User: The target is the large polyvalent protein-associated domain-containing protein from Roseburia.

Target sequence, possibly a single domain: MSNNFIDEVCDNMHGIEYKYDLLARMDQDCKYYLQHPHEKHLWAGNVEEHIEDMKKIYNSFPDEGKPEWLSMEEIETYEKEMKALTKKLTPEKENKTAVKKKLEQKGPKI

Starting antibody Fv, numbered sequentially along each chain: VH: EVQLQQSGAELVRPGALVKLSCKASGFTITDQFMHWVKQRPEQGLEWIGWIDADPDKAIYDPRFRGKASITADTSSNTAYLQLSSLTSEDAAVYYCATGDLTESFAMGYWGQGTTLTVSA VL: DIQMTQSPSSLFASLGGKVTITCKASQDINDFVAWFQHKPGKGPRLLIHYADDLQPGIPSRFSGSGSGRDYSFSISNLEPEDIATYYCLQGFALNTFGGGTKLEIK

This is the structural model for those sequences.
Amino acid sequence: MSNNFIDEVCDNMHGIEYKYDLLARMDQDCKYYLQHPHEKHLWAGNVEEHIEDMKKIYNSFPDEGKPEWLSMEEIETYEKEMKALTKKLTPEKENKTAVKKKLEQKGPKI
Amino acid sequence: EVQLQQSGAELVRPGALVKLSCKASGFTITDQFMHWVKQRPEQGLEWIGWIDADPDKAIYDPRFRGKASITADTSSNTAYLQLSSLTSEDAAVYYCATGDLTESFAMGYWGQGTTLTVSA
Amino acid sequence: DIQMTQSPSSLFASLGGKVTITCKASQDINDFVAWFQHKPGKGPRLLIHYADDLQPGIPSRFSGSGSGRDYSFSISNLEPEDIATYYCLQGFALNTFGGGTKLEIK
């Protein structure tokens, strides 16, 4: 579902201004994630898909139309840092299956 | 303590231009995104846009492109909303808002509002 | 452009009762929904974000739920201070407020 929507965005089916707007929102989500890592708050729902979607949108601009406020180098820096944070949190937080099972039985949504 | 202090009420003529300000304290505007929201009593709340003050990038609802211009001055820690070609439809209370560090759209902190009156 | 259809536009309720307000999006918005309280002369107050995450300091009698296109906001054990206009906001594609619900309590 999100892949089809991203393809539509890349093909300017929602307009060129929307393409810039979505990329800017996804850039902002990365900045928030690095301060408060919570994957469900990312537009794409997880780090891997979020970064891949950002790259796809960025690369869909012709060179002359690429935004001045974002570079591929910055996206790659986001990828490295966000993946490192996900690794750090996941092994320590989900050490036991029992903790996850307990949350599924009793807890509200995250 | 996060606070957003907005400029005072404005009375302007149709066709004129006005610039409203929102001074932040308790945080640096390059660390959070500043939103602007329009409120007319019978029209409810309308999101105008937001700005990332570094690198000074603003995003707008399509209804406000060409009407609104959002800028920021990092040296004074202040965001601005400029409205052009004013009509009676622009008469409203305007709010600035910022997030709570977890989501850009959440708008957890709000200014007190600025009333704009456009003389007919 | 995503439309947010908020219902009802106004309602009356009794102290101690419960009300539920709904917002329907014109497409799936993946829980990017916030709920605000707005009283005259004050800035709006964020109550709930990401569909059901209650803001710090907001009483637990406020709640949110939903998924996809359909979202609900409820207030239980109504108090006089709850007299206000309530708004949903989607944050999936830009931001769009719902039309608002004016709550009156008798």

All structures and changes in binding are computed predictions, unconfirmed by measurement.

Heavy-chain W50 rests against target R25 and Q28, and heavy-chain E103 against target H41. Would W50Y/E103K strengthen the predicted grip?

Model: No, it is predicted to weaken the grip greatly, so the start remains the parent, the design to build on. The variant has no reliable pose. The smaller ring, the reversed charge or both could be responsible.

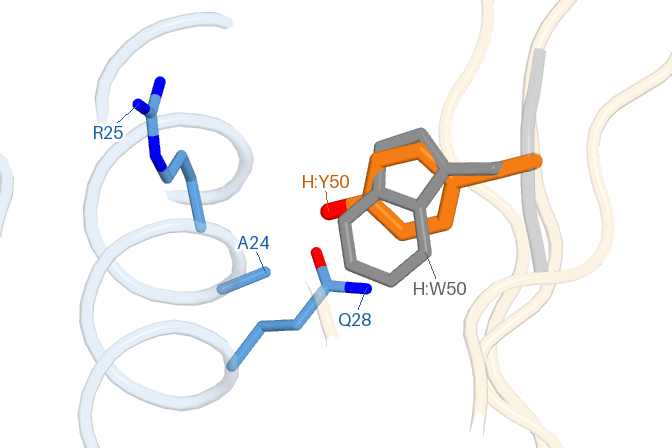
Heavy-chain W50Y overlaid on the parent's pose, with the old side chain gray, the new one orange and target A24, R25 and Q28 blue. Here and below, any dashes link polar atoms that lie close in one sampled model; the text follows the consensus of the predictions, so the two can differ.

User: Light-chain F32 sits against target H41 and W43. Is the F32Y variant predicted to bind more tightly than the parent?

Model: No; predicted binding is far weaker, and the antibody cannot be placed with confidence. Tyrosine adds only a hydroxyl, which suggests this spot is sensitive to extra length or polarity at the ring's tip.

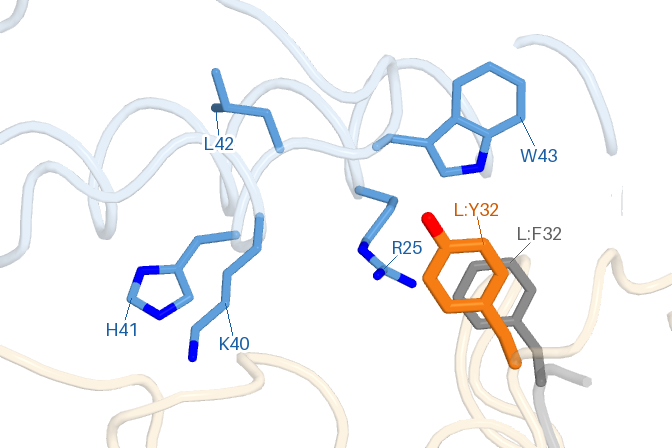
Light-chain F32Y near target R25, H41 and W43.

User: Light-chain D53 forms a salt bridge with target K40. Is D53H likely to hurt the interaction?

Model: Yes, it is expected to hurt badly. No dependable pose emerges, but histidine lacks aspartate's negative charge, so losing the attraction to that lysine is a plausible cause.

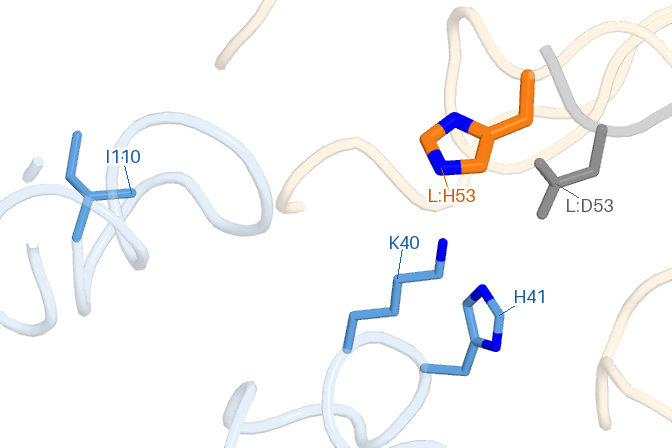
Light-chain D53H near target K40 and H41.

User: Heavy-chain S104 touches target Q28 and Y32, while light-chain F32 meets target H41 and W43. Is heavy-chain S104A/light-chain F32Y going to bind worse?

Model: Yes, much worse in the prediction, with the pose left uncertain. Light-chain F32Y is already damaging alone, so this says little about the alanine except that it offers no rescue.

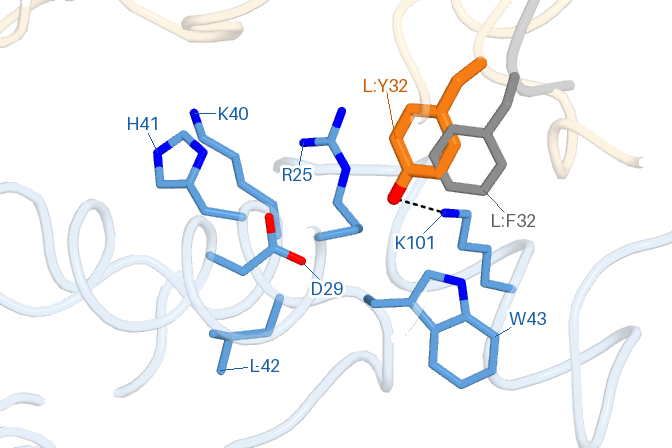
Light-chain F32Y with target R25, D29, H41 and W43.

User: Is the binder improved by light-chain F32M, which replaces the ring lying against target H41 and W43?

Model: It appears not; predicted binding worsens. Methionine keeps only the contact with target W43, and the pose shifts. Heavy-chain E103 leaves target H41, light-chain Y50 loses its hydrogen bond to the target K40 backbone, and light-chain F92 loses its backbone hydrogen bond to target R25. The rigid phenyl ring probably helps keep these contacts aligned.

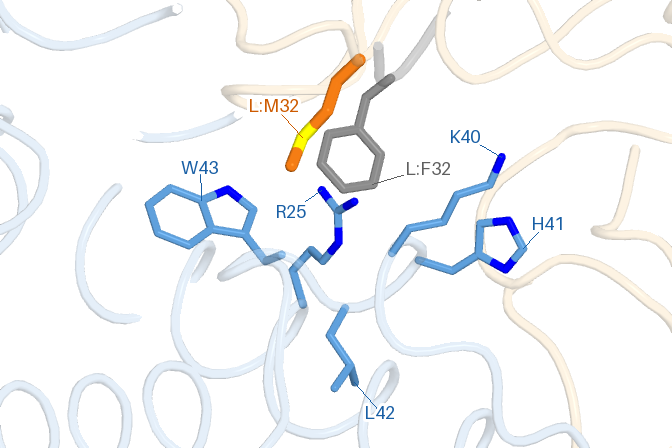
Light-chain F32M near target K40, H41 and W43.

User: Heavy-chain K57 lies against target A24 and W69. Would heavy-chain K57V/light-chain F32Y, which also alters the ring beside target H41 and W43, strengthen the grip?

Model: No, the computed grip is much weaker, and there is no trustworthy pose to inspect. Light-chain F32Y could account for that by itself, leaving the valine's effect unknown.

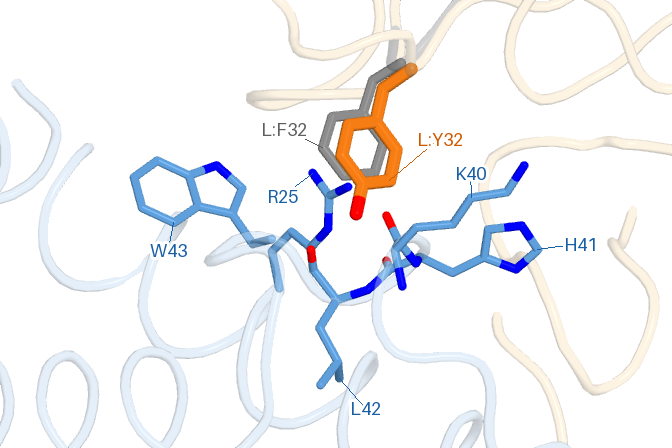
Light-chain F32Y overlaid on the parent's pose, near target R25, H41 and W43.

User: Heavy-chain D52 makes a salt bridge with target K31 but is close to the like charge of target D27. Does the D52E variant bind more tightly than the parent?

Model: No; modelled binding is weaker. Glutamate keeps both the bridge and the unfavorable neighbor, and heavy-chain R65 gains a salt bridge with target E17. These contacts don't explain the decline, though the longer side chain may fit less comfortably.

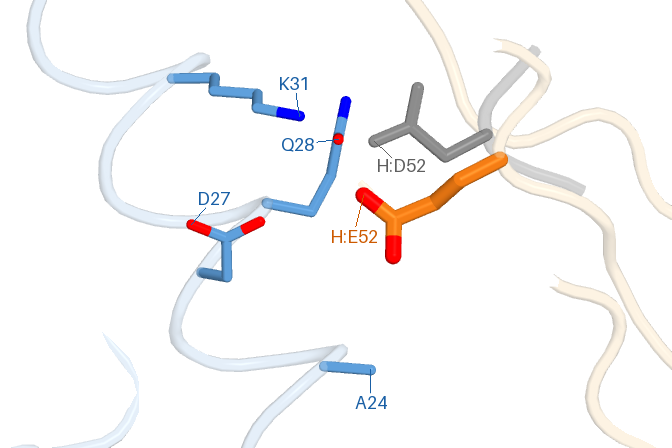
Heavy-chain D52E near target D27, Q28 and K31.

User: Heavy-chain I59 contacts target D21 and A24, and heavy-chain S104 contacts target Q28 and Y32. Is I59L/S104L likely to hurt?

Model: Yes, the predicted harm is large. Heavy-chain L59 retains only target A24, while heavy-chain L104 meets target D29 and Y32. Heavy-chain E103 loses target H41, although heavy-chain R65 gains a bridge to target E17. A bulky nonpolar group beside an aspartate may be costly, but neither substitution is isolated.

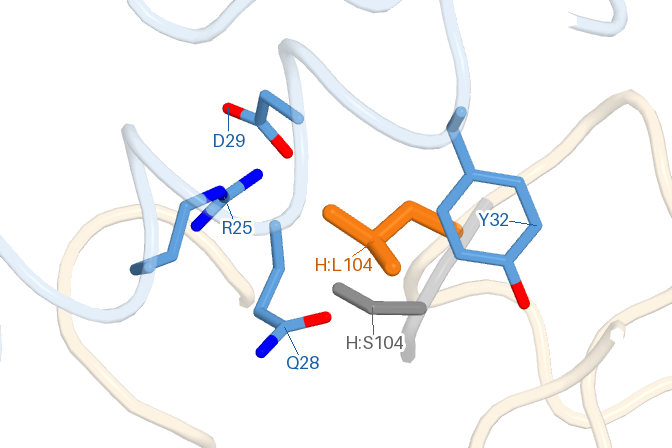
Heavy-chain S104L near target Q28, D29 and Y32.

User: Is heavy-chain K57V/S104P going to bind worse? The lysine touches target A24 and W69, and the serine target Q28 and Y32.

Model: Yes, it is predicted to bind far worse, with no settled placement. Proline may distort CDR-H3, and valine may be too short to cover the lysine's contacts, but their effects can't be separated.

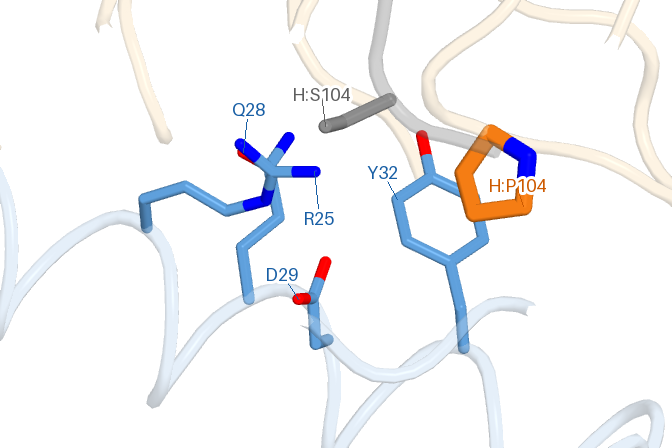
Heavy-chain S104P overlaid on the parent's pose, near target Q28, D29 and Y32.

User: Is the binder improved by heavy-chain W50L, replacing the tryptophan that covers target R25 and Q28?

Model: It appears not; computed binding worsens. Leucine makes no consistent contact with the target. The pose shifts, giving heavy-chain D100 and L101 backbone hydrogen bonds to target Y32, but these apparently cannot make up for the broad indole surface against the helix.

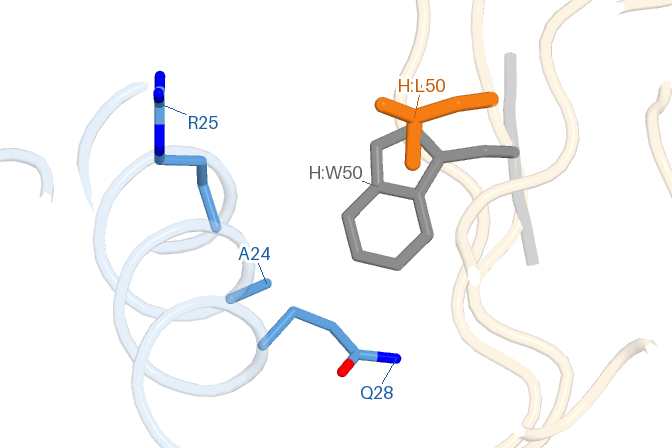
Heavy-chain W50L near target A24, R25 and Q28.

User: Light-chain N30 only grazes target W43. Light-chain F92 leans on that tryptophan and has backbone hydrogen bonds to it and to target R25. Would N30S/F92L strengthen the grip?

Model: No, the predicted grip weakens sharply, and the pose is unresolved. Losing aromatic packing against target W43 is a reasonable guess, though the serine may contribute too.

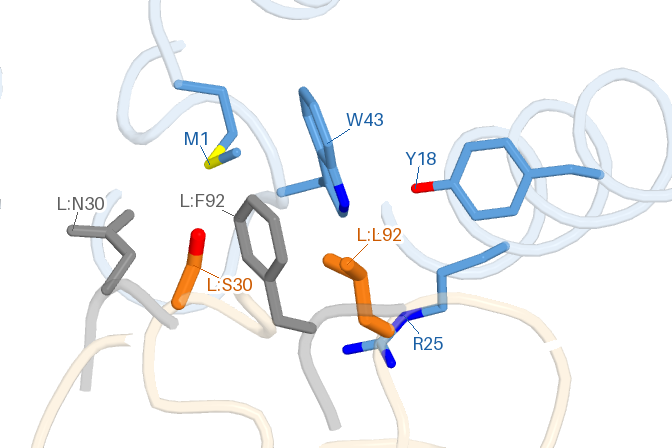
Light-chain N30S/F92L with target Y18, R25 and W43.

User: Heavy-chain D52P removes the acid that pairs with target K31 and sits near target D27. Does this variant bind more tightly than the parent?

Model: No; binding is expected to be weaker. Proline finds no lasting contact, and the antibody shifts. Heavy-chain D54 loses its backbone hydrogen bond to target K31, while heavy-chain K57 and S104 lose target W69 and Y32, respectively. Any relief from repulsion seems outweighed by the lost bridge and perhaps an altered CDR-H2 shape.

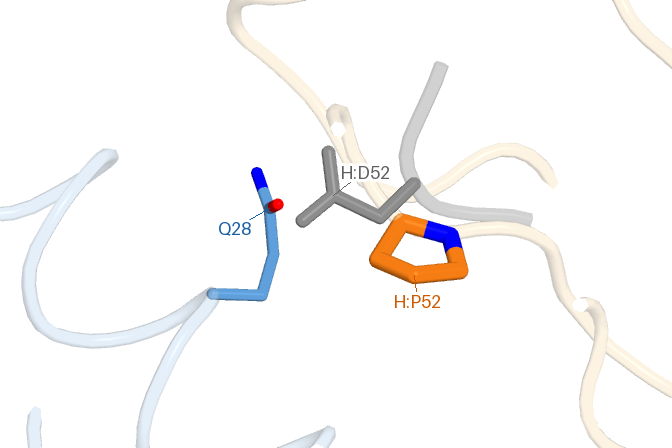
Heavy-chain D52P near target Q28, with the parent overlaid on the new pose.

User: Heavy-chain F33 presses against target Q28 and Y32. Is F33D likely to hurt the interaction?

Model: No, it is predicted to help, and this variant becomes the parent. Aspartate still touches target Y32 and adds both side-chain and backbone hydrogen bonds with it. Heavy-chain W50 also gains contact with target A24. This part of the helix seems to suit a small polar partner better than a large nonpolar ring.

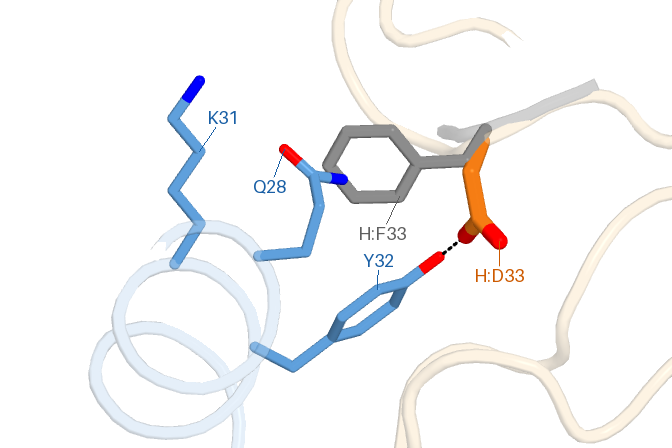
Heavy-chain F33D near target Q28, K31 and Y32.

User: In this parent, heavy-chain T102 touches target H36 and H41. Is the binder improved by T102L?

Model: It appears not; predicted binding is about the same, so the parent keeps threonine. Leucine meets the same histidines, suggesting that there is room for it but little reward for more nonpolar surface.

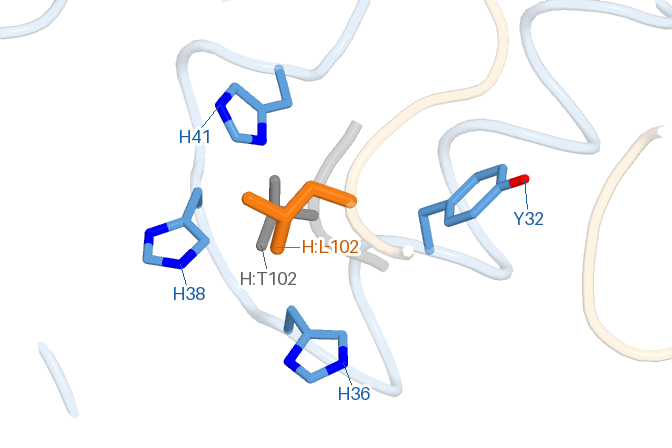
Heavy-chain T102L near target H36, H38 and H41.

User: Heavy-chain D33 touches and hydrogen-bonds with target Y32, and light-chain A93 rests on target Y18. Would heavy-chain D33N/light-chain A93S strengthen the grip?

Model: Yes, it strengthens predicted binding, and both substitutions enter the parent. Asparagine keeps a hydrogen bond to target Y32 and adds packing and a backbone hydrogen bond with target Q28, while serine stays against target Y18. Heavy-chain D31 gains a backbone hydrogen bond to target Q35, heavy-chain Q32 meets target Y32, and heavy-chain D52 hydrogen-bonds to target Q28.

A neutral amide may sit better than an acid on a helix carrying target D27 and D29. The new contacts cluster around it, but neither substitution can be credited alone.

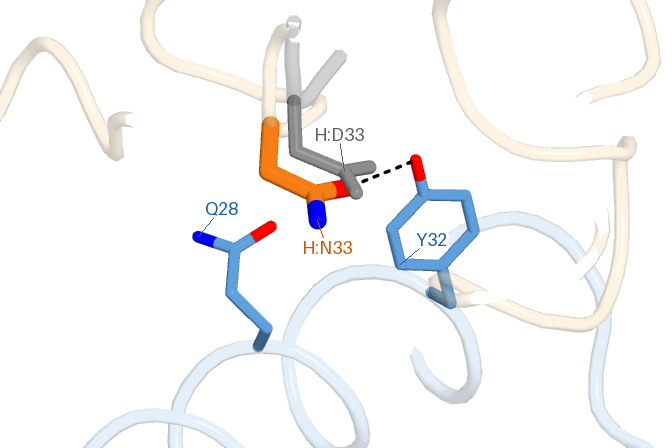
Heavy-chain D33N near target Q28 and Y32.

User: Light-chain F32 still lies against target H41 and W43. Is F32Y going to bind worse in this parent?

Model: Yes, far worse by prediction, so the parent stays. The new tyrosine touches target R25, D29 and W43, hydrogen-bonding to that aspartate and to the tryptophan's backbone, but no longer meets target H41. The pose shifts: light-chain N30 gains target Y18 and W43, and light-chain F92 gains target D21. Meanwhile, heavy-chain Q32, N33 and W50 lose packing against target Y32, Q28 and A24, respectively. Satisfying the hydroxyl may pull the heavy chain out of position.

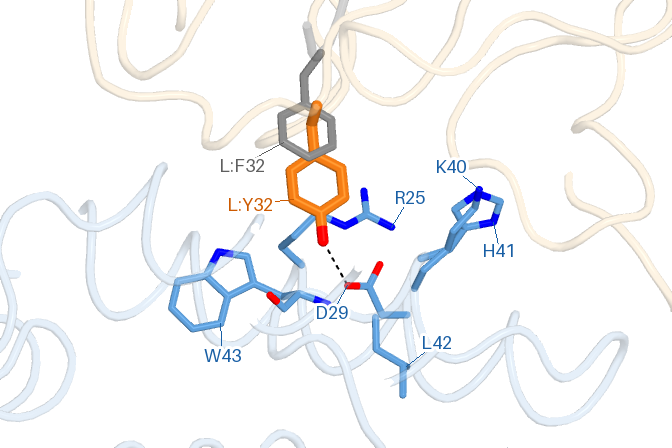
Light-chain F32Y among target R25, D29, H41 and W43.

User: Which design is best overall, and what does this target want from a binder?

Model: The best carries heavy-chain F33N/light-chain A93S relative to the start and is predicted to bind far better.

Its sequence: VH: EVQLQQSGAELVRPGALVKLSCKASGFTITDQNMHWVKQRPEQGLEWIGWIDADPDKAIYDPRFRGKASITADTSSNTAYLQLSSLTSEDAAVYYCATGDLTESFAMGYWGQGTTLTVSA VL: DIQMTQSPSSLFASLGGKVTITCKASQDINDFVAWFQHKPGKGPRLLIHYADDLQPGIPSRFSGSGSGRDYSFSISNLEPEDIATYYCLQGFSLNTFGGGTKLEIK

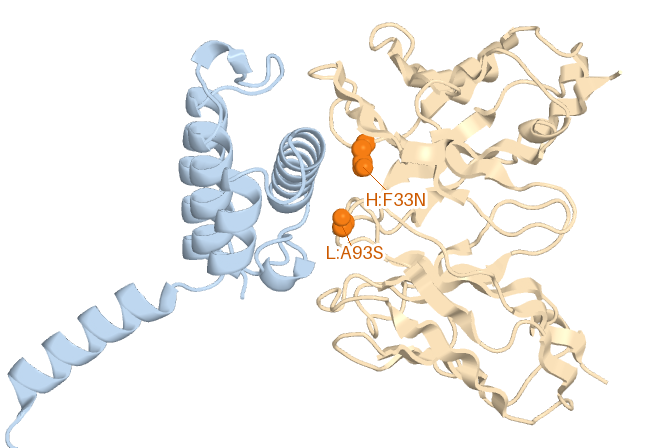
The whole final complex, with the target pale blue, the binder pale orange and the side chains of heavy-chain N33 and light-chain S93 as orange spheres.

Along the target helix, the predictions favor a small hydrogen-bonding residue at heavy-chain 33, facing target Q28 and Y32, with asparagine in the best design. They also favor the broad ring of heavy-chain W50 over target A24, R25 and Q28, and the short acid of heavy-chain D52 beside target K31.

On the light chain, they favor phenylalanine at 32 against target H41 and W43, and a negative charge at 53 for target K40. Evidence is less direct for aromatic light-chain F92 on target W43, small light-chain S93 on target Y18, heavy-chain K57 and I59 around target A24, and heavy-chain S104 hydrogen-bonding to target D29, since these positions change only in paired substitutions. Heavy-chain 102 accepts threonine or leucine.

The predictions argue against tyrosine or methionine at light-chain 32, histidine at light-chain 53, leucine at heavy-chain 50, and glutamate or proline at heavy-chain 52. They favor polar contacts that fit the existing pose over new hydrogen bonds that come with a shifted antibody.